# A nanobody against a spider mite autophagy-related protein

A phenylalanine on a helix, next to a stretch of strands and loops, is the landmark of this site on an autophagy-related protein from spider mites (Tetranychidae). The binder is a nanobody with three binding loops, CDR1 to CDR3. Every structure and binding outcome here comes from computer prediction, and none is measured.

Target: MRNSSTGSYYKERKDFAARKTECETLKAKYENKIPVIIERYNKERHLNLMEKTKFLVPGDLYVSKLLMIIRDKVRVNENQAIYLVADNKTILTMTKTMAEVYQEHKDEDGFVYITYASQSVFGANSA

Starting nanobody: QVQLQESGGGLVQPGGSLRLSCAASGDISSYSLLGWYRQSPGKQRELVATIVNKGYPYHVYSVKGRFTISRENAKNAWYLQMNSLKPEDTGVYYCHAHLTLDTQSWGQGTQVTVSS

Predicted starting complex, target first:
């Protein structure tokens, strides 16, 4: 279920069996691609929401390149620092490949879950 | 969560340099985002710089080219090298760390004063 200001996360909208089936369906089409869910962090106030949340990315794609693609779609301001976070927990380093991210962070349903957030989420909100 | 302690602050003349250090009480290799914030007199605390785990540093525009953040996971520490200091850089500098998006730690602050 999703509202106009903050959408519900994919894991809240779909049960495990549905997510696993969707992941398997996507993977059947492409052997060397990493199935990724990319969503806006629910406390993010400044970045645009992306329409599409399910992605297949090359395993040799660097996190730095993925970040640049996402920035182009969601950035409102050139001065925003944007971060990618695996499992709503670990901020991804720029030098990893998506294959490495998959190995370290794949969910039991087969997807890697990534959220994006701006610097405004970190530290500044506690003041 | 780790405890953080800043050091390296002090009084310096305009154009001078300081190196701030943040020492953590434990292993920081699992902390994905480390940073430095400052609070100038009469202003709210603001971001200065961040660095992700083995990722790229980020510096706010007002300090870009003058300040450099770095981290040494093996020493459980990260640093802010401050060059070409200006009076407007005066403030209390805090180190900051995120273990997760929702779990964070702050240092106590170290005073940096830039004046003649």
């Amino acid at each position: 279920m999703r509202n106009s200001s903050t959408g519900s996360y994919y894991k809240e909208r779909k049960d495990f069996a549905a997510r696993k089936t969707e992941c398997e369906t996507l993977k059947a089409k492409y052997e060397n691609k990493i199935p990724v869910i990319i969503e806006r962090y629910n406390k993010e106030r400044h970045l645009n929401l992306m329409e599409k949340t399910k992605f297949l990315v090359p395993g040799d794609l660097y996190v730095s390149k993925l970040l640049m693609i996402i920035r182009d779609k969601v950035r409102v301001n050139e001065n925003q620092a944007i971060y990618l976070v695996a499992d709503n927990k670990t901020i991804l380093t720029m030098t990893k490949t998506m294959a490495e991210v998959y190995q370290e962070h794949k969910d039991e349903d087969g997807f890697v879950y990534i959220t994006y957030a701006s610097q405004s989420v970190f530290g500044a909100n506690s003041a | 969560q780790v405890q953080l302690q800043e050091s390296g602050g002090g009084l310096v003349q305009p154009g001078g340099s300081l190196r701030l250090s943040c020492a953590a009480s434990g292993d920081i290799s699992s902390y994905s985002l480390l940073g430095w914030y400052r609070q100038s007199p009469g202003k709210q605390r603001e971001l200065v710089a961040t660095i992700v785990n083995k990722g790229y540093p980020y510096h706010v525009y007002s300090v870009k080219g003058r300040f450099t953040i770095s981290r040494e996971n093996a020493k459980n520490a990260w640093y802010l090298q401050m060059n070409s200091l200006k009076p407007e850089d005066t403030g209390v500098y805090y180190c900051h760390a995120h273990l997760t998006l929702d779990t964070q730690s702050w240092g106590q602050g170290t005073q940096v004063t830039v004046s003649s």

Residues are numbered sequentially along each chain, not by an antibody scheme. Every swap is in the nanobody, and each variant is compared with its parent, the best design so far.

## Variant 1

Problem: What does His98→Asn do in CDR3?

Solution: Predicted binding is weaker. His98 rests against the target's Phe122, and the smaller asparagine may miss that ring-to-ring contact. The variant has no reliable placement, so its own contacts are unknown.

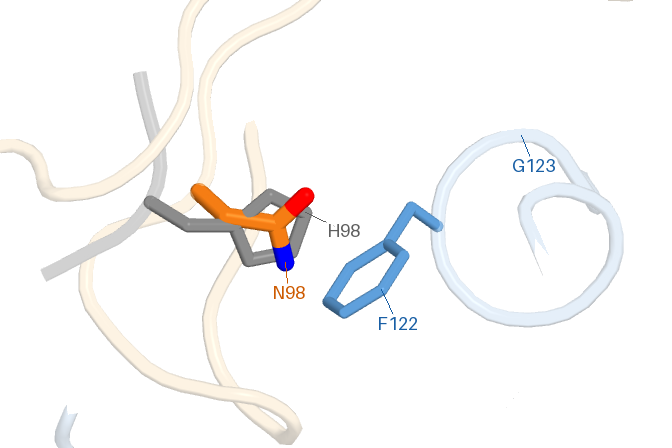
His98→Asn near target Phe122 and Gly123, with the old side chain gray, the new one orange and target residues blue. Throughout, dashed lines are the polar contacts of just the one model drawn; the text goes by what most predictions agree on, which may be fewer bonds.

## Variant 2

Problem: How does Asp102→Ser fare in CDR3?

Solution: It ranks lower. Asp102 hydrogen-bonds to target Tyr41 and forms a salt bridge with target Lys43. Serine is shorter and uncharged, which may explain why no dependable pose emerges.

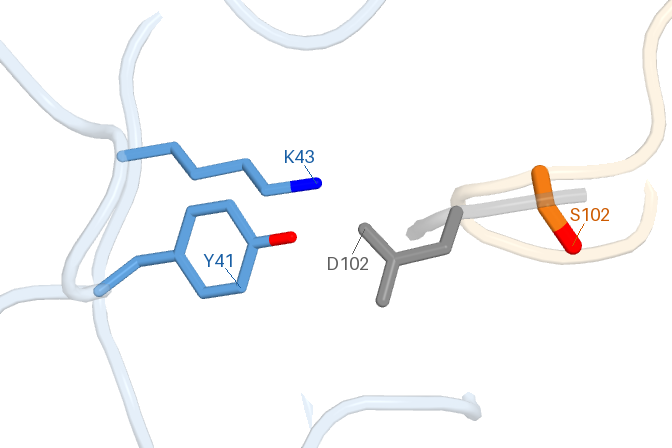
Asp102→Ser with target Tyr41 and Lys43.

## Variant 3

Problem: What follows from Thr100→Asp, also in CDR3?

Solution: The modelled interaction gets weaker. Thr100 only grazes target Lys89. An acid might be expected to suit a lysine, but the complex is uncertain and the contacts offer no explanation.

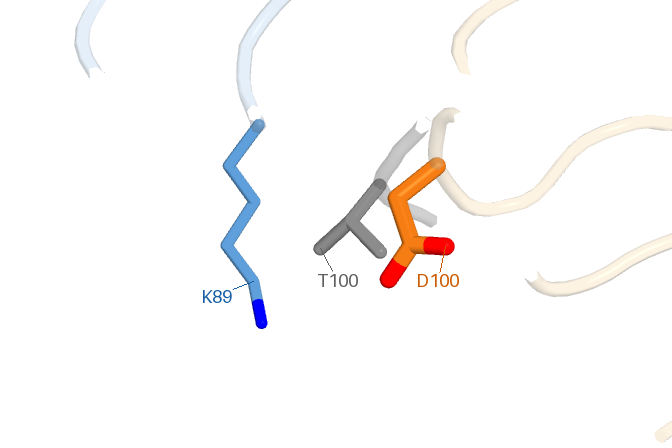
Thr100→Asp beside target Lys89.

## Variant 4

Problem: What if Thr100→Tyr accompanies Asp102→Ile?

Solution: The pair comes out behind in the prediction. Isoleucine cannot make aspartate's polar bonds to target Tyr41 and Lys43, and tyrosine adds bulk near Lys89. The pose is unsettled, and either swap could be responsible.

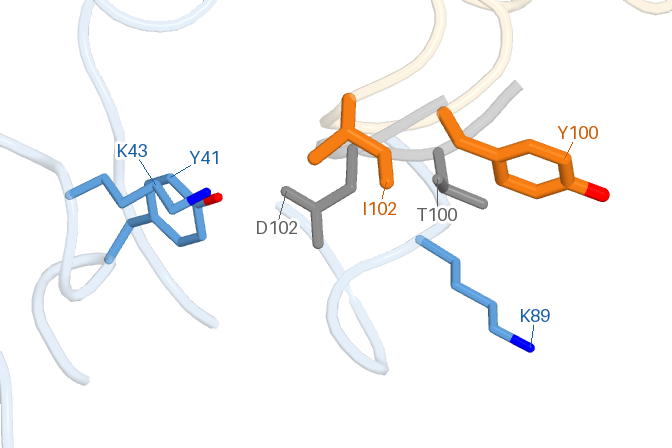
Thr100→Tyr and Asp102→Ile with target Tyr41, Lys43 and Lys89.

## Variant 5

Problem: How does CDR3 respond to Leu101→Phe?

Solution: Predicted affinity is lower. Leu101 nestles among target Tyr41, Val85, Asn88 and Phe122. Phenylalanine is also hydrophobic but yields no trustworthy pose, suggesting that shape matters in this pocket.

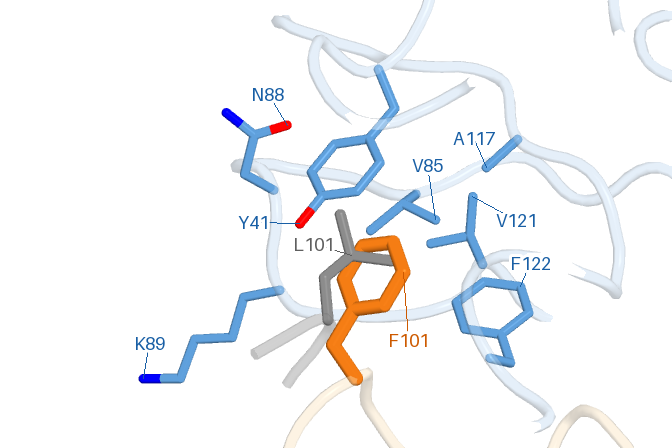
Leu101→Phe among target Tyr41, Val85, Asn88 and Phe122.

## Variant 6

Problem: What do His98→Val and Leu101→Arg do together?

Solution: The variant ranks lower. Both original residues touch target Phe122. Valine removes a ring and arginine brings charge to a largely hydrophobic pocket, but with two swaps and an uncertain pose, neither can be singled out.

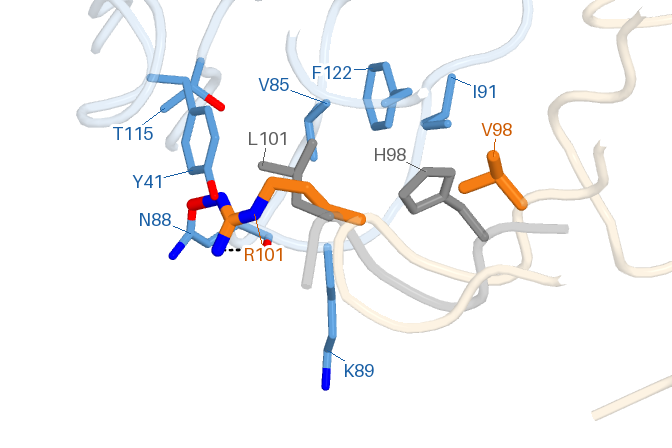
His98→Val and Leu101→Arg near target Tyr41, Val85 and Phe122.

## Variant 7

Problem: In CDR2, what is the effect of Tyr56→Ile?

Solution: Binding is predicted to be weaker. Tyr56 lies against target Met94, and aromatic rings often pair well with methionine. Isoleucine may cover it less well, though its position cannot be established.

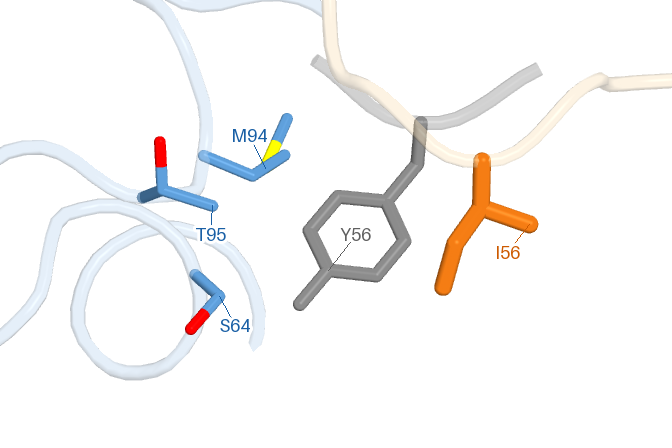
Tyr56→Ile near target Ser64, Met94 and Thr95.

## Variant 8

Problem: What happens when Asn53→Arg in CDR2 joins Leu101→Phe?

Solution: This combination falls behind in the prediction. Asn53 only brushes target Thr93, and the variant finds no clear pose. Leu101→Phe ranks lower alone, so we learn only that arginine does not rescue it.

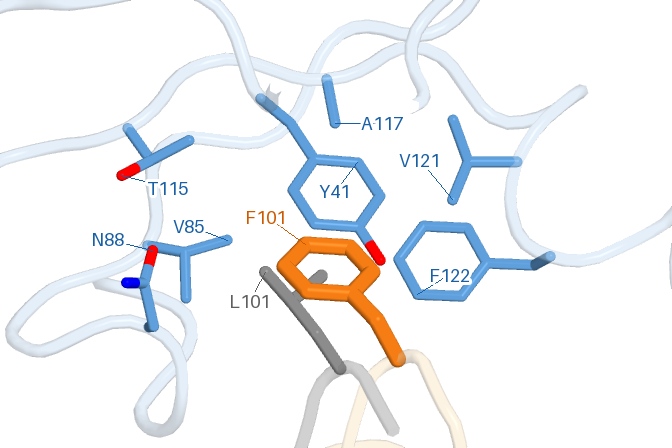
Leu101→Phe with target Tyr41, Val85, Asn88 and Phe122.

## Variant 9

Problem: What about Thr100→Asn?

Solution: Predicted affinity is lower, and the placement is doubtful. Threonine's faint contact with target Lys89 explains little. Since aspartate also ranks lower, threonine's branched shape may help support the loop.

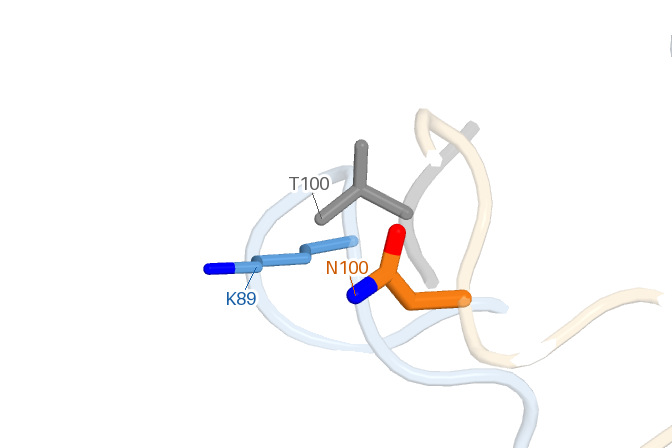
Thr100→Asn beside target Lys89.

## Variant 10

Problem: In CDR1, what does Leu33→Met do?

Solution: Predicted binding is stronger. Methionine touches the same target residues as leucine: Tyr83, Ile91 and Phe122. The contacts alone do not explain the gain, though a flexible, unbranched chain may fit this hydrophobic patch better. This variant becomes the parent.

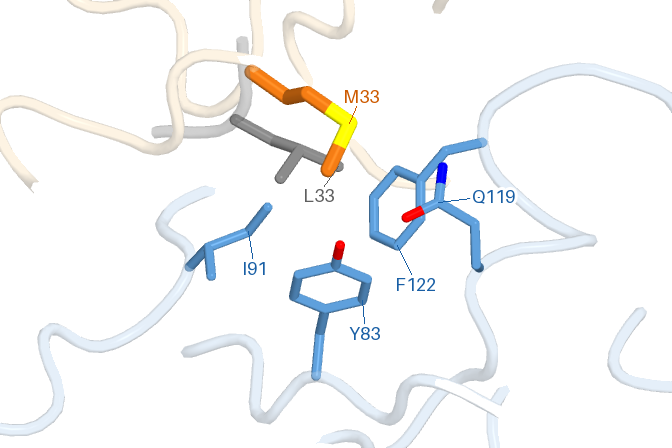
Leu33→Met with target Tyr83, Ile91 and Phe122.

## Variant 11

Problem: How does Asp102→Asn fare on this parent?

Solution: It ranks far lower. Here Asp102 leans on target Tyr41 and hydrogen-bonds to it, without the Lys43 salt bridge. Asparagine is similar in size yet gives no reliable pose, which points to the charged carboxylate itself.

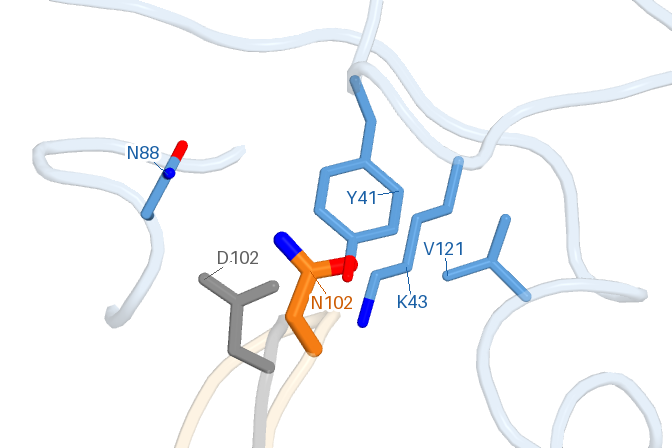
Asp102→Asn, laid onto the parent's pose, near target Tyr41 and Lys43.

## Variant 12

Problem: What comes of His98→Trp with Thr100→Trp?

Solution: The modelled interaction gets much weaker. In the parent, His98 meets target Phe122 and Thr100 now sits against Lys89. Two large rings may crowd the loop, but the pose is unresolved and their effects cannot be separated.

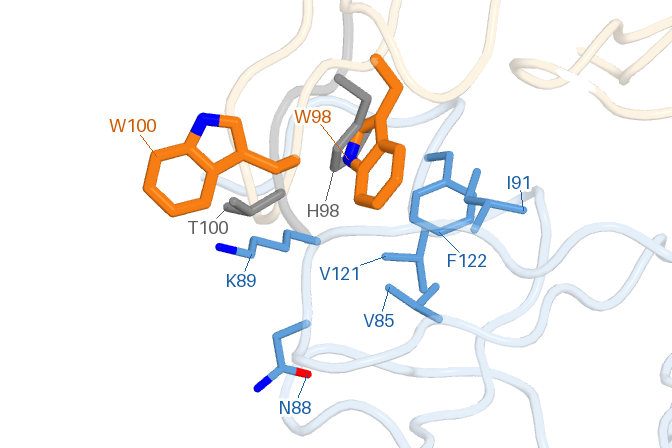
His98→Trp and Thr100→Trp near target Lys89, Ile91 and Phe122.

## Variant 13

Problem: How do Thr100→Glu and Leu101→His perform together?

Solution: They come out far behind in the prediction. The parent's Leu101 contacts target Tyr41, Val85, Asn88, Thr115 and Phe122, while its backbone hydrogen-bonds to Tyr41 and the Asn88 backbone. A polar ring there, or glutamate replacing the threonine against Lys89, could upset this arrangement. No convincing pose shows which.

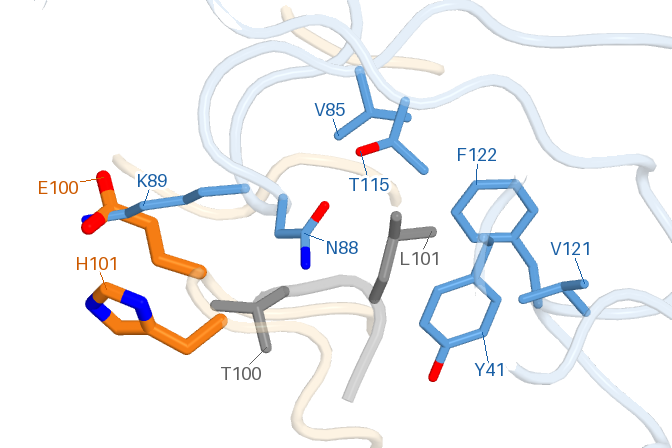
Thr100→Glu and Leu101→His, laid onto the parent's pose, near target Tyr41, Asn88, Lys89 and Phe122.

## Variant 14

Problem: What does Ser32→Leu do in CDR1?

Solution: Predicted affinity is higher. Serine touches target Thr90 and Ile91 and hydrogen-bonds to the backbone of Lys89 and Ile91. Leucine gives up those bonds but lies against all three residues and reaches Phe122, so hydrophobic coverage seems worth more here.

Elsewhere, the nanobody's His98 and Gln104 gain hydrogen bonds to the target backbone at Gly123 and Ala124, respectively, while its Met33 and Asn53 lose a contact and a hydrogen bond with Ile91. Leu32 joins Met33 in the parent.

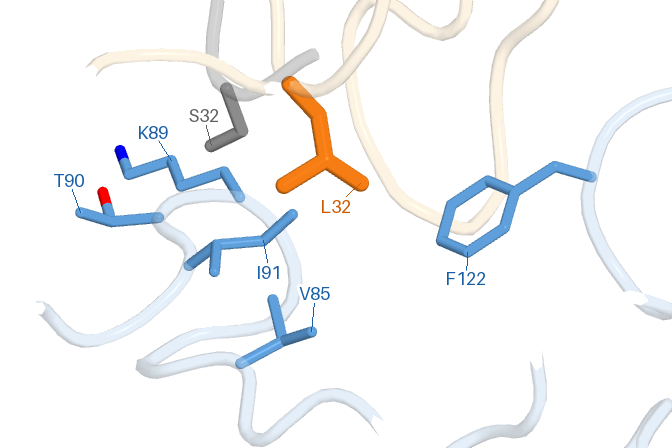
Ser32→Leu with target Lys89, Thr90, Ile91 and Phe122.

## Variant 15

Problem: What do Val52→Asp and Lys54→Asn do in CDR2?

Solution: Predicted binding is much stronger. Val52 touches target Tyr83 and Ile91, while aspartate keeps only Ile91. The parent's Lys54 has no lasting contact, whereas asparagine rests on target Thr93 and hydrogen-bonds to it and to the backbone of Ile91 and Leu92. A short amide plausibly suits this exposed backbone, although neither swap is tested alone.

The nanobody's Thr50 also gains a hydrogen bond to target Gln119, and its Arg45 and Leu47 reach Ala127 and Gly123. Its Tyr37 and His96 lose contact with Gly123, and Leu32 with Thr90. Both swaps are carried forward.

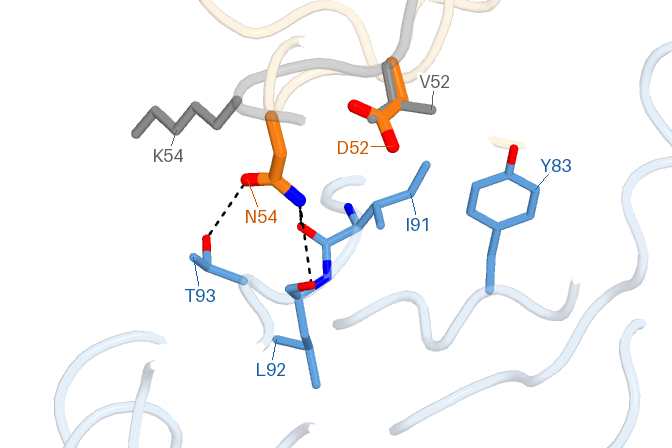
Val52→Asp and Lys54→Asn with target Tyr83, Ile91, Leu92 and Thr93.

## Variant 16

Problem: What is the effect of Ser30→Tyr in CDR1?

Solution: Predicted affinity is about the same. Both side chains merely skim target Lys89, so the ring appears to add little. The nanobody's Arg45 loses its contact with target Ala127, and the parent is kept.

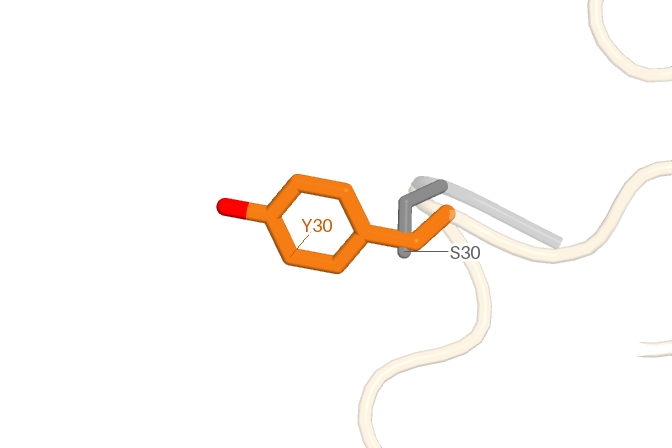
Ser30→Tyr, with no target residue close enough to be drawn.

## The resulting design

Variant 15 is the best overall, carrying Ser32→Leu, Leu33→Met, Val52→Asp and Lys54→Asn. It ranks far higher than the start, and its interface is predicted with confidence.

Final nanobody: QVQLQESGGGLVQPGGSLRLSCAASGDISSYLMLGWYRQSPGKQRELVATIDNNGYPYHVYSVKGRFTISRENAKNAWYLQMNSLKPEDTGVYYCHAHLTLDTQSWGQGTQVTVSS

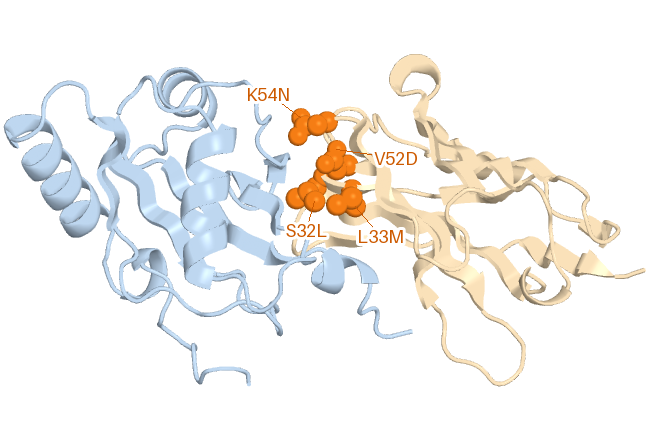
The final complex, with the target pale blue, the nanobody pale orange and side chains that differ from the start as orange spheres.

## What this target wants

The predictions favor hydrophobic coverage around the target's Phe122. The nanobody's Leu32 reaches it along with Val85 and Ile91, and Met33 along with Tyr83. His98 adds a ring, and the framework's Tyr37 hydrogen-bonds to its backbone.

Along target Ile91 to Thr93, they favor short polar side chains in CDR2: Asp52 and Asn54 as a pair, with Asn53 also bonding to the Ile91 backbone.

In CDR3, they favor keeping Leu101 in its pocket, Asp102's carboxylate at target Tyr41, and Thr100 beside Lys89. Every tested change to these or to His98 ranks lower, though several come only in pairs. The predictions argue against enlarging Leu101, neutralizing Asp102 or trading Tyr56 for isoleucine, and show no benefit from a ring at position 30.